The target is a DUF2500 family protein from Holdemanella, or possibly one domain of it.

Target sequence: MLRYTRNKYRKESISAKLIEKKEGEYFAIPGKVPSPEAFYELIFMTEEGMKTFEVSVFEYNVVDVGMEGTLVFQGYQLLSFGDWIKEFSL

Starting nanobody, numbered sequentially along the chain: EVQLVESGGGLVQAGGSLRLFCAASGFTLSGQVVAWLRQAPGKRREWVALITSDDRTDYADSVKDRFTISRDNAKNTVSLQMNSLKPEDTAIYFCARPGPKNNNLWGQGTQVTVSS

Here is the predicted structure of the unmutated complex.
């Protein structure tokens, strides 16, 4: 589970290559009946080693393995990747 | 306790070959992304080779066609065959796999020294 701690993480920017996309399931129990929920992960290679982020299905579906670009992230959250995933603006 | 342990490093003449091994304990490497990275003195760590969960491979341009990464699920290892070694390949070589919250698991590294 990603723990979000306000003001502890700076935005970081690094060149990255998308090397793997993973999807799976975990069970959530809203009310009495368990239901599967999908998760989507992207794994990037960077000069600092591999970085893994859980992303939305929308983010997951706009990228392919082999794409290279600037990865912007904050703590455990992917904010943008190249021109394919853009950070929301206010 | 989960661990990765590198082995097979040593001193070799330019043009020679070495094979490095990355052994996992406490977990299986089958289906894992595994990478080799290296760090030369005074330089930043750089990735060298990777093998994906479905056994696709990729290489840094500087080692392409000289190095080959492969997986042996029976021995729970990944290896790096290094041919046509150059003095520029001198480095500590690490294997790694991704982990939760970007806590990659790293081995302690194995030294490769290529002499002229």
């Amino acid at each position: 589970m990603l723990r979000y701690t306000r003001n502890k993480y700076r935005k970081e920017s690094i060149s990255a290559k998308l090397i793997e996309k993973k999807e799976g399931e975990y069970f959530a129990i809203p009310g009495k009946v368990p239901s599967p929920e999908a998760f989507y992960e992207l794994i990037f290679m960077t000069e600092e080693g591999m970085k893994t982020f859980e992303v939305s299905v929308f983010e997951y579906n706009v990228v392919d393995v082999g794409m290279e670009g600037t990865l912007v992230f904050q703590g455990y959250q992917l904010l943008s990747f190249g021109d394919w995933i853009k950070e929301f603006s206010l | 306790e989960v661990q990765l342990v590198e082995s097979g490093g040593g001193l070799v003449q330019a043009g020679g070959s070495l094979r490095l091994f990355c052994a996992a304990s406490g977990f299986t490497l089958s289906g894992q992304v595994v990478a080799w990275l290296r760090q030369a003195p005074g330089k930043r760590r750089e990735w060298v080779a990777l093998i994906t969960s479905d056994d696709r491979t990729d290489y840094a341009d500087s080692v392409k066609d000289r190095f080959t990464i492969s997986r042996d699920n029976a021995k729970n290892t990944v290896s790096l065959q290094m041919n046509s070694l150059k003095p520029e390949d001198t480095a500590i070589y690490f294997c790694a796999r991704p982990g939760p919250k970007n806590n990659n698991l790293w081995g302690q590294g194995t030294q490769v020294t290529v002499s002229s």

All structures and binding effects described here are computed predictions, and none has been measured.

## Step 1: D58N and G99V

Do D58N and G99V together do anything to predicted binding? Yes, they weaken it greatly compared with the starting design, which is the first reference and stays so.

In the binder's CDR2, D58 forms a salt bridge with the target's K17, while G99 in CDR3 only grazes the target's T52. Asparagine removes the charge, and valine puts a branched side chain where there was none. The variant cannot be placed reliably on the target, and either change could be responsible.

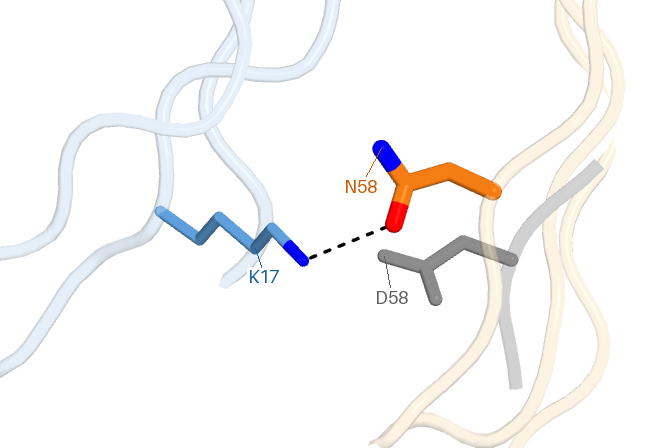
D58N beside the target's K17, with the old side chain in gray, the new one in orange and target residues in blue. Here and below, any dashes link polar atoms that lie close in one sampled model; the text counts only contacts that most of the models share.

## Step 2: D58I and G99R

Would D58I with G99R strengthen the binder's modelled grip? No, it becomes far weaker, and both changes are dropped.

Isoleucine cannot pair with the charge of the target's K17, and arginine brings a long, positive side chain into CDR3. Again no dependable pose emerges. Losing the salt bridge is a plausible cause, but it cannot be separated from the change at position 99.

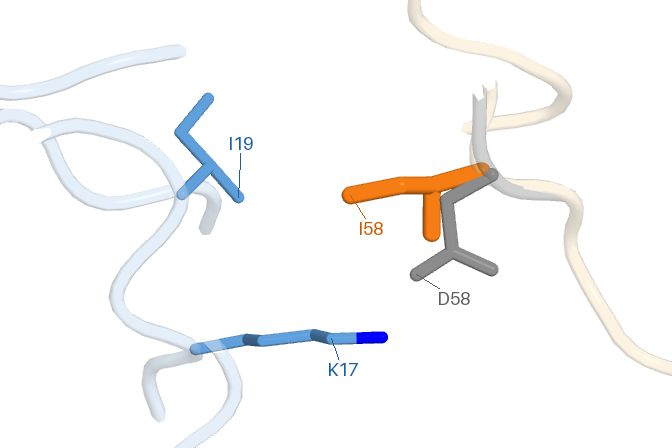
D58I near the target's K17 and I19, with the variant laid onto the earlier design's pose.

## Step 3: N102Q

Is N102Q beneficial, detrimental or neutral for predicted binding? Neutral, so the reference keeps N102.

This CDR3 asparagine rests against the target's K51 and hydrogen-bonds to the backbone of T52. Glutamine offers the same amide on a longer arm, preserving these contacts and also reaching the target's F53. The extra reach brings no clear gain.

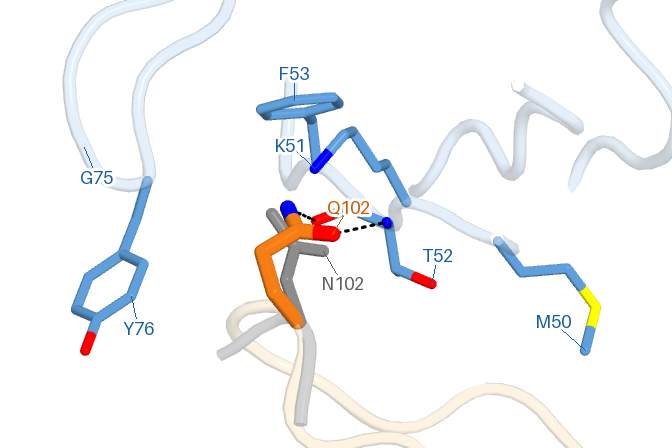
N102Q with the target's M50, K51, T52, F53, G75 and Y76.

## Step 4: N102L

Put plainly, is N102L expected to help or harm binding? Neither, really, and it is not kept.

Leucine gives up the hydrogen bond to the target's T52 but lies against K51, F53 and F73. Nonpolar contact with the aromatic rings may make up for the lost bond, which suggests that this site accepts either kind of chemistry.

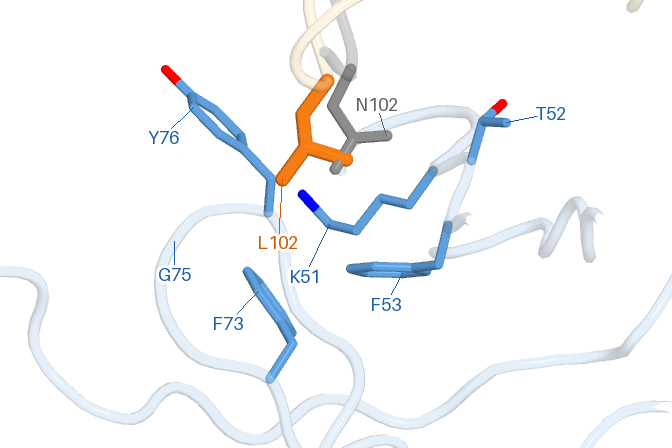
N102L among the target's K51, T52, F53, F73, G75 and Y76.

## Step 5: V33I

Does V33I have any effect on computed binding? Not really, so valine stays.

V33 in CDR1 leans on the target's E20. The slightly larger isoleucine also meets I19, I43 and M50, and the binder's framework W106 picks up contact with the target's E48. Those nonpolar neighbors would seem to suit isoleucine, yet touching more of the target does not improve the prediction.

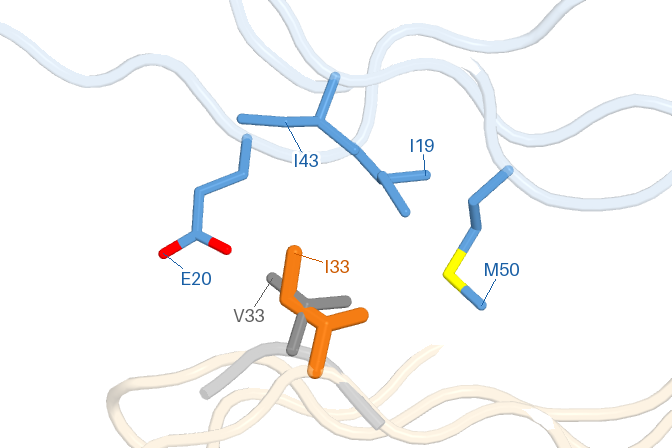
V33I with the target's I19, E20, I43 and M50.

## Step 6: R97P

Would R97P tighten the predicted hold on the target? No, it loosens it drastically and is discarded.

R97, at the base of CDR3, only brushes the target's M50, yet with proline there the model finds no convincing complex. So slight a contact does not explain the loss. Arginine may help shape the loop, a role that proline, with its rigid ring and no backbone NH, could fail to fill.

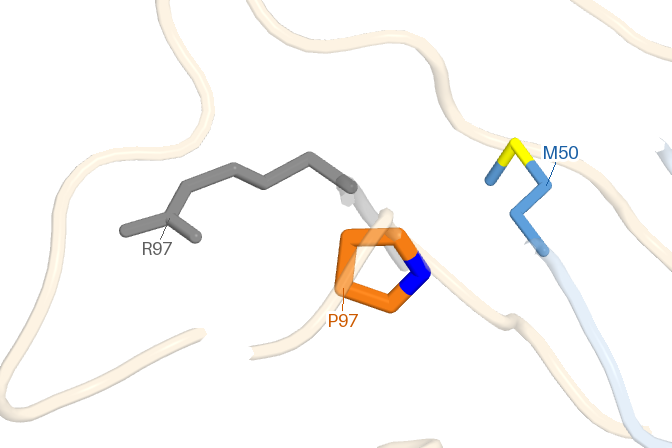
R97P next to the target's M50.

## Step 7: N104D

Which describes the modelled effect of N104D: beneficial, detrimental or neutral? Strongly detrimental, and the reference is unchanged.

N104 in CDR3 sits against the target's M50 and hydrogen-bonds to its backbone. Aspartate has nearly the same shape, but it is negative and its side chain cannot donate a hydrogen bond. The variant has no trustworthy pose, perhaps because this spot needs a donor or tolerates a charge poorly.

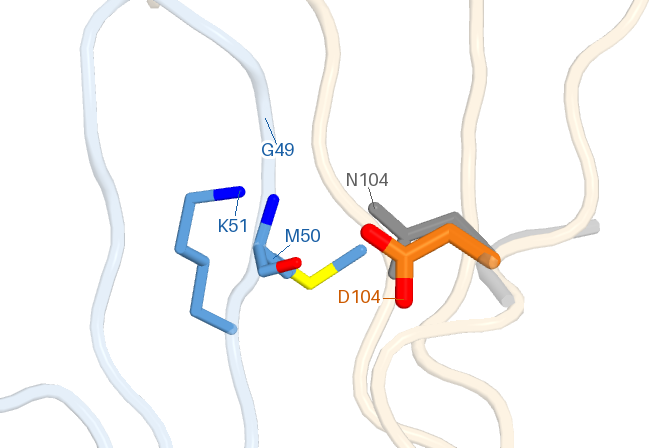
N104D with the target's G49, M50 and K51.

## Step 8: P98R

Does P98R help or harm predicted binding? It helps, and the variant becomes the reference.

P98 in CDR3 lies against the target's I43 and M50. Arginine keeps that packing and adds a hydrogen bond to the target's T52. A long nonpolar stem with a polar tip seems to suit the site, enough to outweigh the positive charge of the target's K22 nearby. Elsewhere, the binder's V33 shifts its contact from the target's E20 to M50, and framework R45 gains a hydrogen bond to the backbone of the target's E47, so a wider adjustment may contribute.

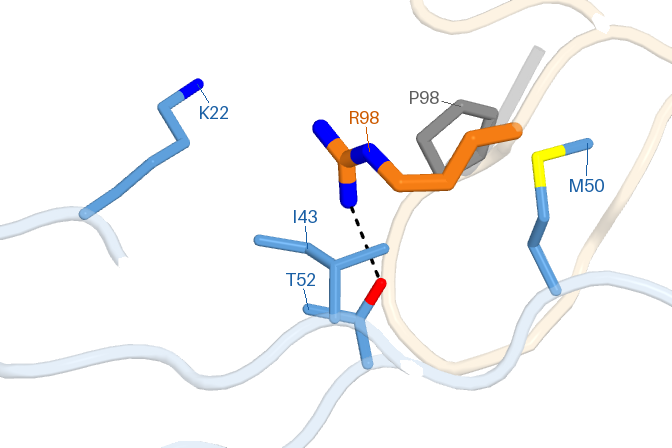
P98R with the target's K22, I43, M50 and T52.

## Step 9: G99N

Does G99N alter predicted binding at all? Yes, it weakens it sharply, so the reference retains G99.

Asparagine, like glycine, makes only glancing contact with the target's T52, while the binder's R45 loses its bond to the backbone of the target's E47. The local contacts do not account for so large a drop. Asparagine may affect how CDR3 sits.

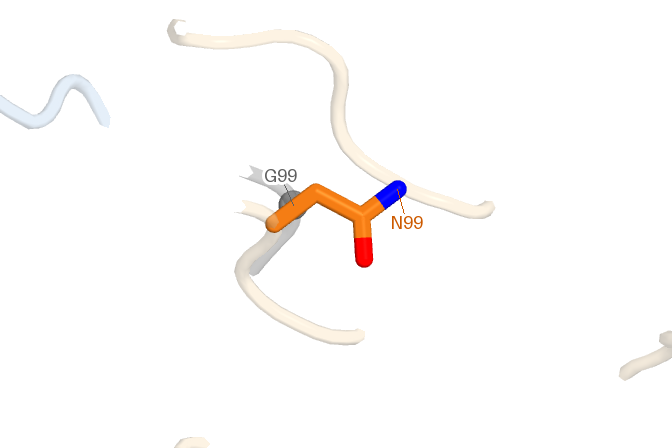
G99N, with no target residue close enough to be drawn.

## Step 10: R97Y

Would R97Y give the binder a firmer computed grip? No, a much weaker one, and arginine stays.

An aromatic ring might seem a good partner for the target's M50, which R97 hardly touches, but no reliable pose is found. With both proline and tyrosine faring badly, R97 probably matters through the binder's own structure more than through direct contact.

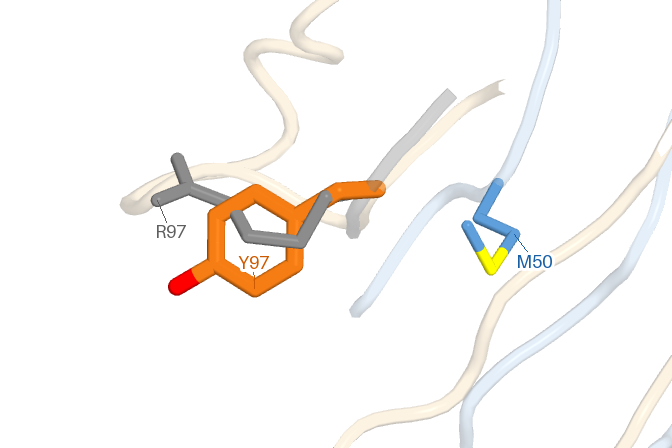
R97Y next to the target's M50.

## Step 11: L50F

Is L50F predicted to be beneficial, detrimental or neutral? Beneficial, and it joins P98R in the new reference.

The binder's L50 in CDR2 nestles against the target's I19 and M45, and phenylalanine has the same partners. Its broad ring probably covers this nonpolar patch more fully, and aromatic rings often pair well with methionine.

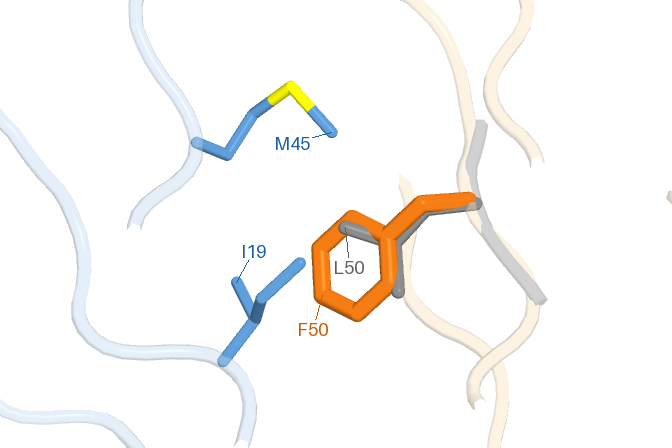
L50F against the target's I19 and M45.

## Step 12: R56G and G99E

Taken together, do R56G and G99E help or harm modelled binding? They help, and both are carried into the new reference.

R56 in CDR2 skims the target's I19, E20 and V65, whereas glycine makes no lasting contact. E99, like the glycine before it, scarcely meets the target's T52. The gains appear elsewhere: the binder's W47 settles against the target's K17, N102 hydrogen-bonds to the backbone of the target's G75, and N104 meets the target's G49. The binder may be seating itself better, though neither change can be credited alone. Position 99 evidently need not be glycine, at least alongside G56.

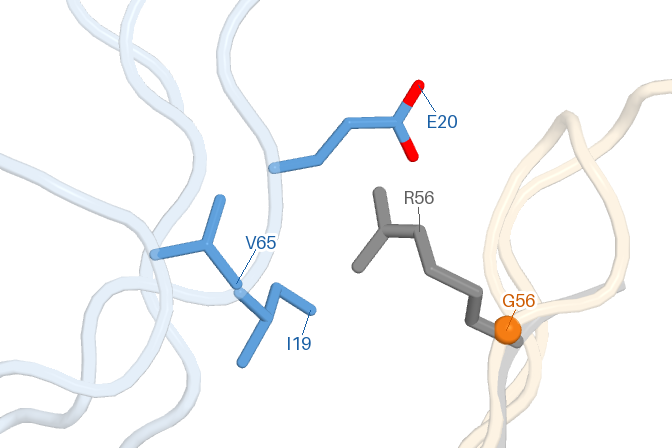
R56G near the target's I19, E20 and V65.

## Step 13: D58E and R98Y

Do D58E and R98Y make any difference to expected binding? Yes, they reduce it severely, and neither is kept.

Glutamate preserves the charge that pairs D58 with the target's K17, but holds it farther out. Tyrosine removes the positive charge near the target's K22, but replaces the flexible arginine that lies on I43 and M50 and bonds to T52. The complex can no longer be modelled with confidence, and the cause could be either change or both.

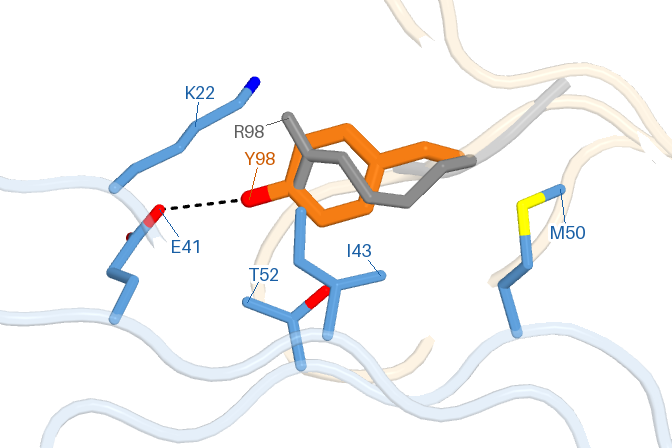
R98Y with the target's K22, E41, I43, M50 and T52.

## Step 14: S53H

Would S53H strengthen the predicted grip? No, it weakens it, and the reference keeps serine.

S53 in CDR2 holds the target's E20 through both side-chain and backbone hydrogen bonding. Histidine still bonds to E20 and rests against it, but the backbone bond disappears. The bulkier ring may prevent the close approach that serine allows.

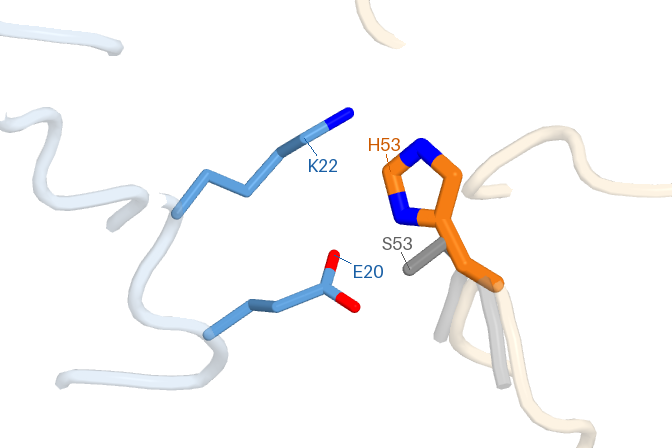
S53H with the target's E20 and K22.

## Step 15: V33I

In the current reference, is V33I beneficial, detrimental or neutral for computed binding? Neutral again, and it is left out.

V33 now rests on the target's M50, and isoleucine keeps this contact while also reaching E20. In both settings, the extra carbon seems to fit without adding much.

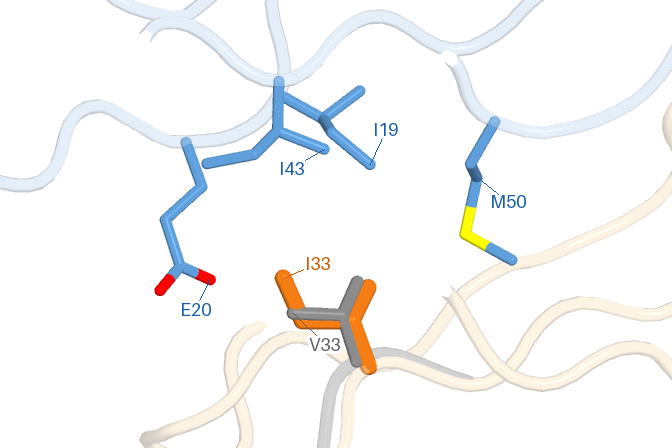
V33I in the later reference, with the target's I19, E20, I43 and M50.

## Step 16: S53M

Is S53M predicted to help or harm binding? It harms it greatly, so the reference stands.

Methionine lies against the target's E20 and K22, but all of serine's hydrogen bonding to E20 is gone. The binder's D54 also ends up near E20, bringing negative charges together. Histidine keeps some of the bonding and costs less, which suggests that these bonds matter more than added packing.

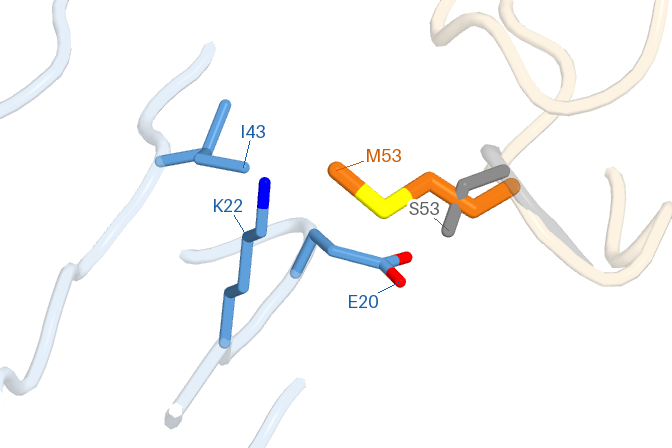
S53M with the target's E20, K22 and I43.

## The resulting design

The best design is the reference from step 12, carrying L50F, R56G, P98R and G99E. It is predicted to bind far better than the start, with a confidently modelled interface.

Final sequence: EVQLVESGGGLVQAGGSLRLFCAASGFTLSGQVVAWLRQAPGKRREWVAFITSDDGTDYADSVKDRFTISRDNAKNTVSLQMNSLKPEDTAIYFCARREPKNNNLWGQGTQVTVSS

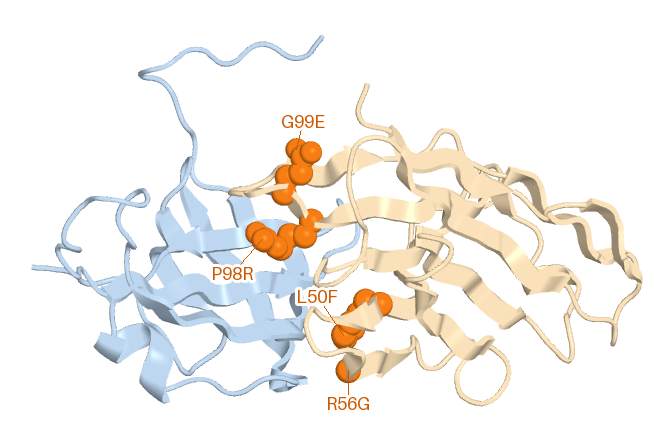
The whole final complex, with the target in pale blue, the binder in pale orange and side chains that differ from the start as orange spheres.

## What this target wants

The predictions favor nonpolar cover for the target's strand residues I19, I43, M45 and M50. An aromatic ring at binder position 50 suits I19 and M45, while arginine at 98 lies over I43 and M50 and bonds to T52. The binder's V33, A35 and W47 complete this cover, with K101 and W106 resting on neighboring target loops.

Around that patch, they favor a small hydrogen-bonding serine at 53 for the target's E20 and a neutral amide at 104 for the backbone of its M50. The binder's D58 and R44 form salt bridges with the target's K17 and E47, although D58 is never changed alone and R44 is never changed at all. Positions 33 and 102 tolerate the alternatives tried, and G56 with E99 is favored as a pair.

The predictions argue against bulky residues at 53, aspartate at 104, asparagine at 99, and proline or tyrosine in place of R97. Extra contacts alone do not ensure better predicted binding, and residues that hardly touch the target can still matter greatly.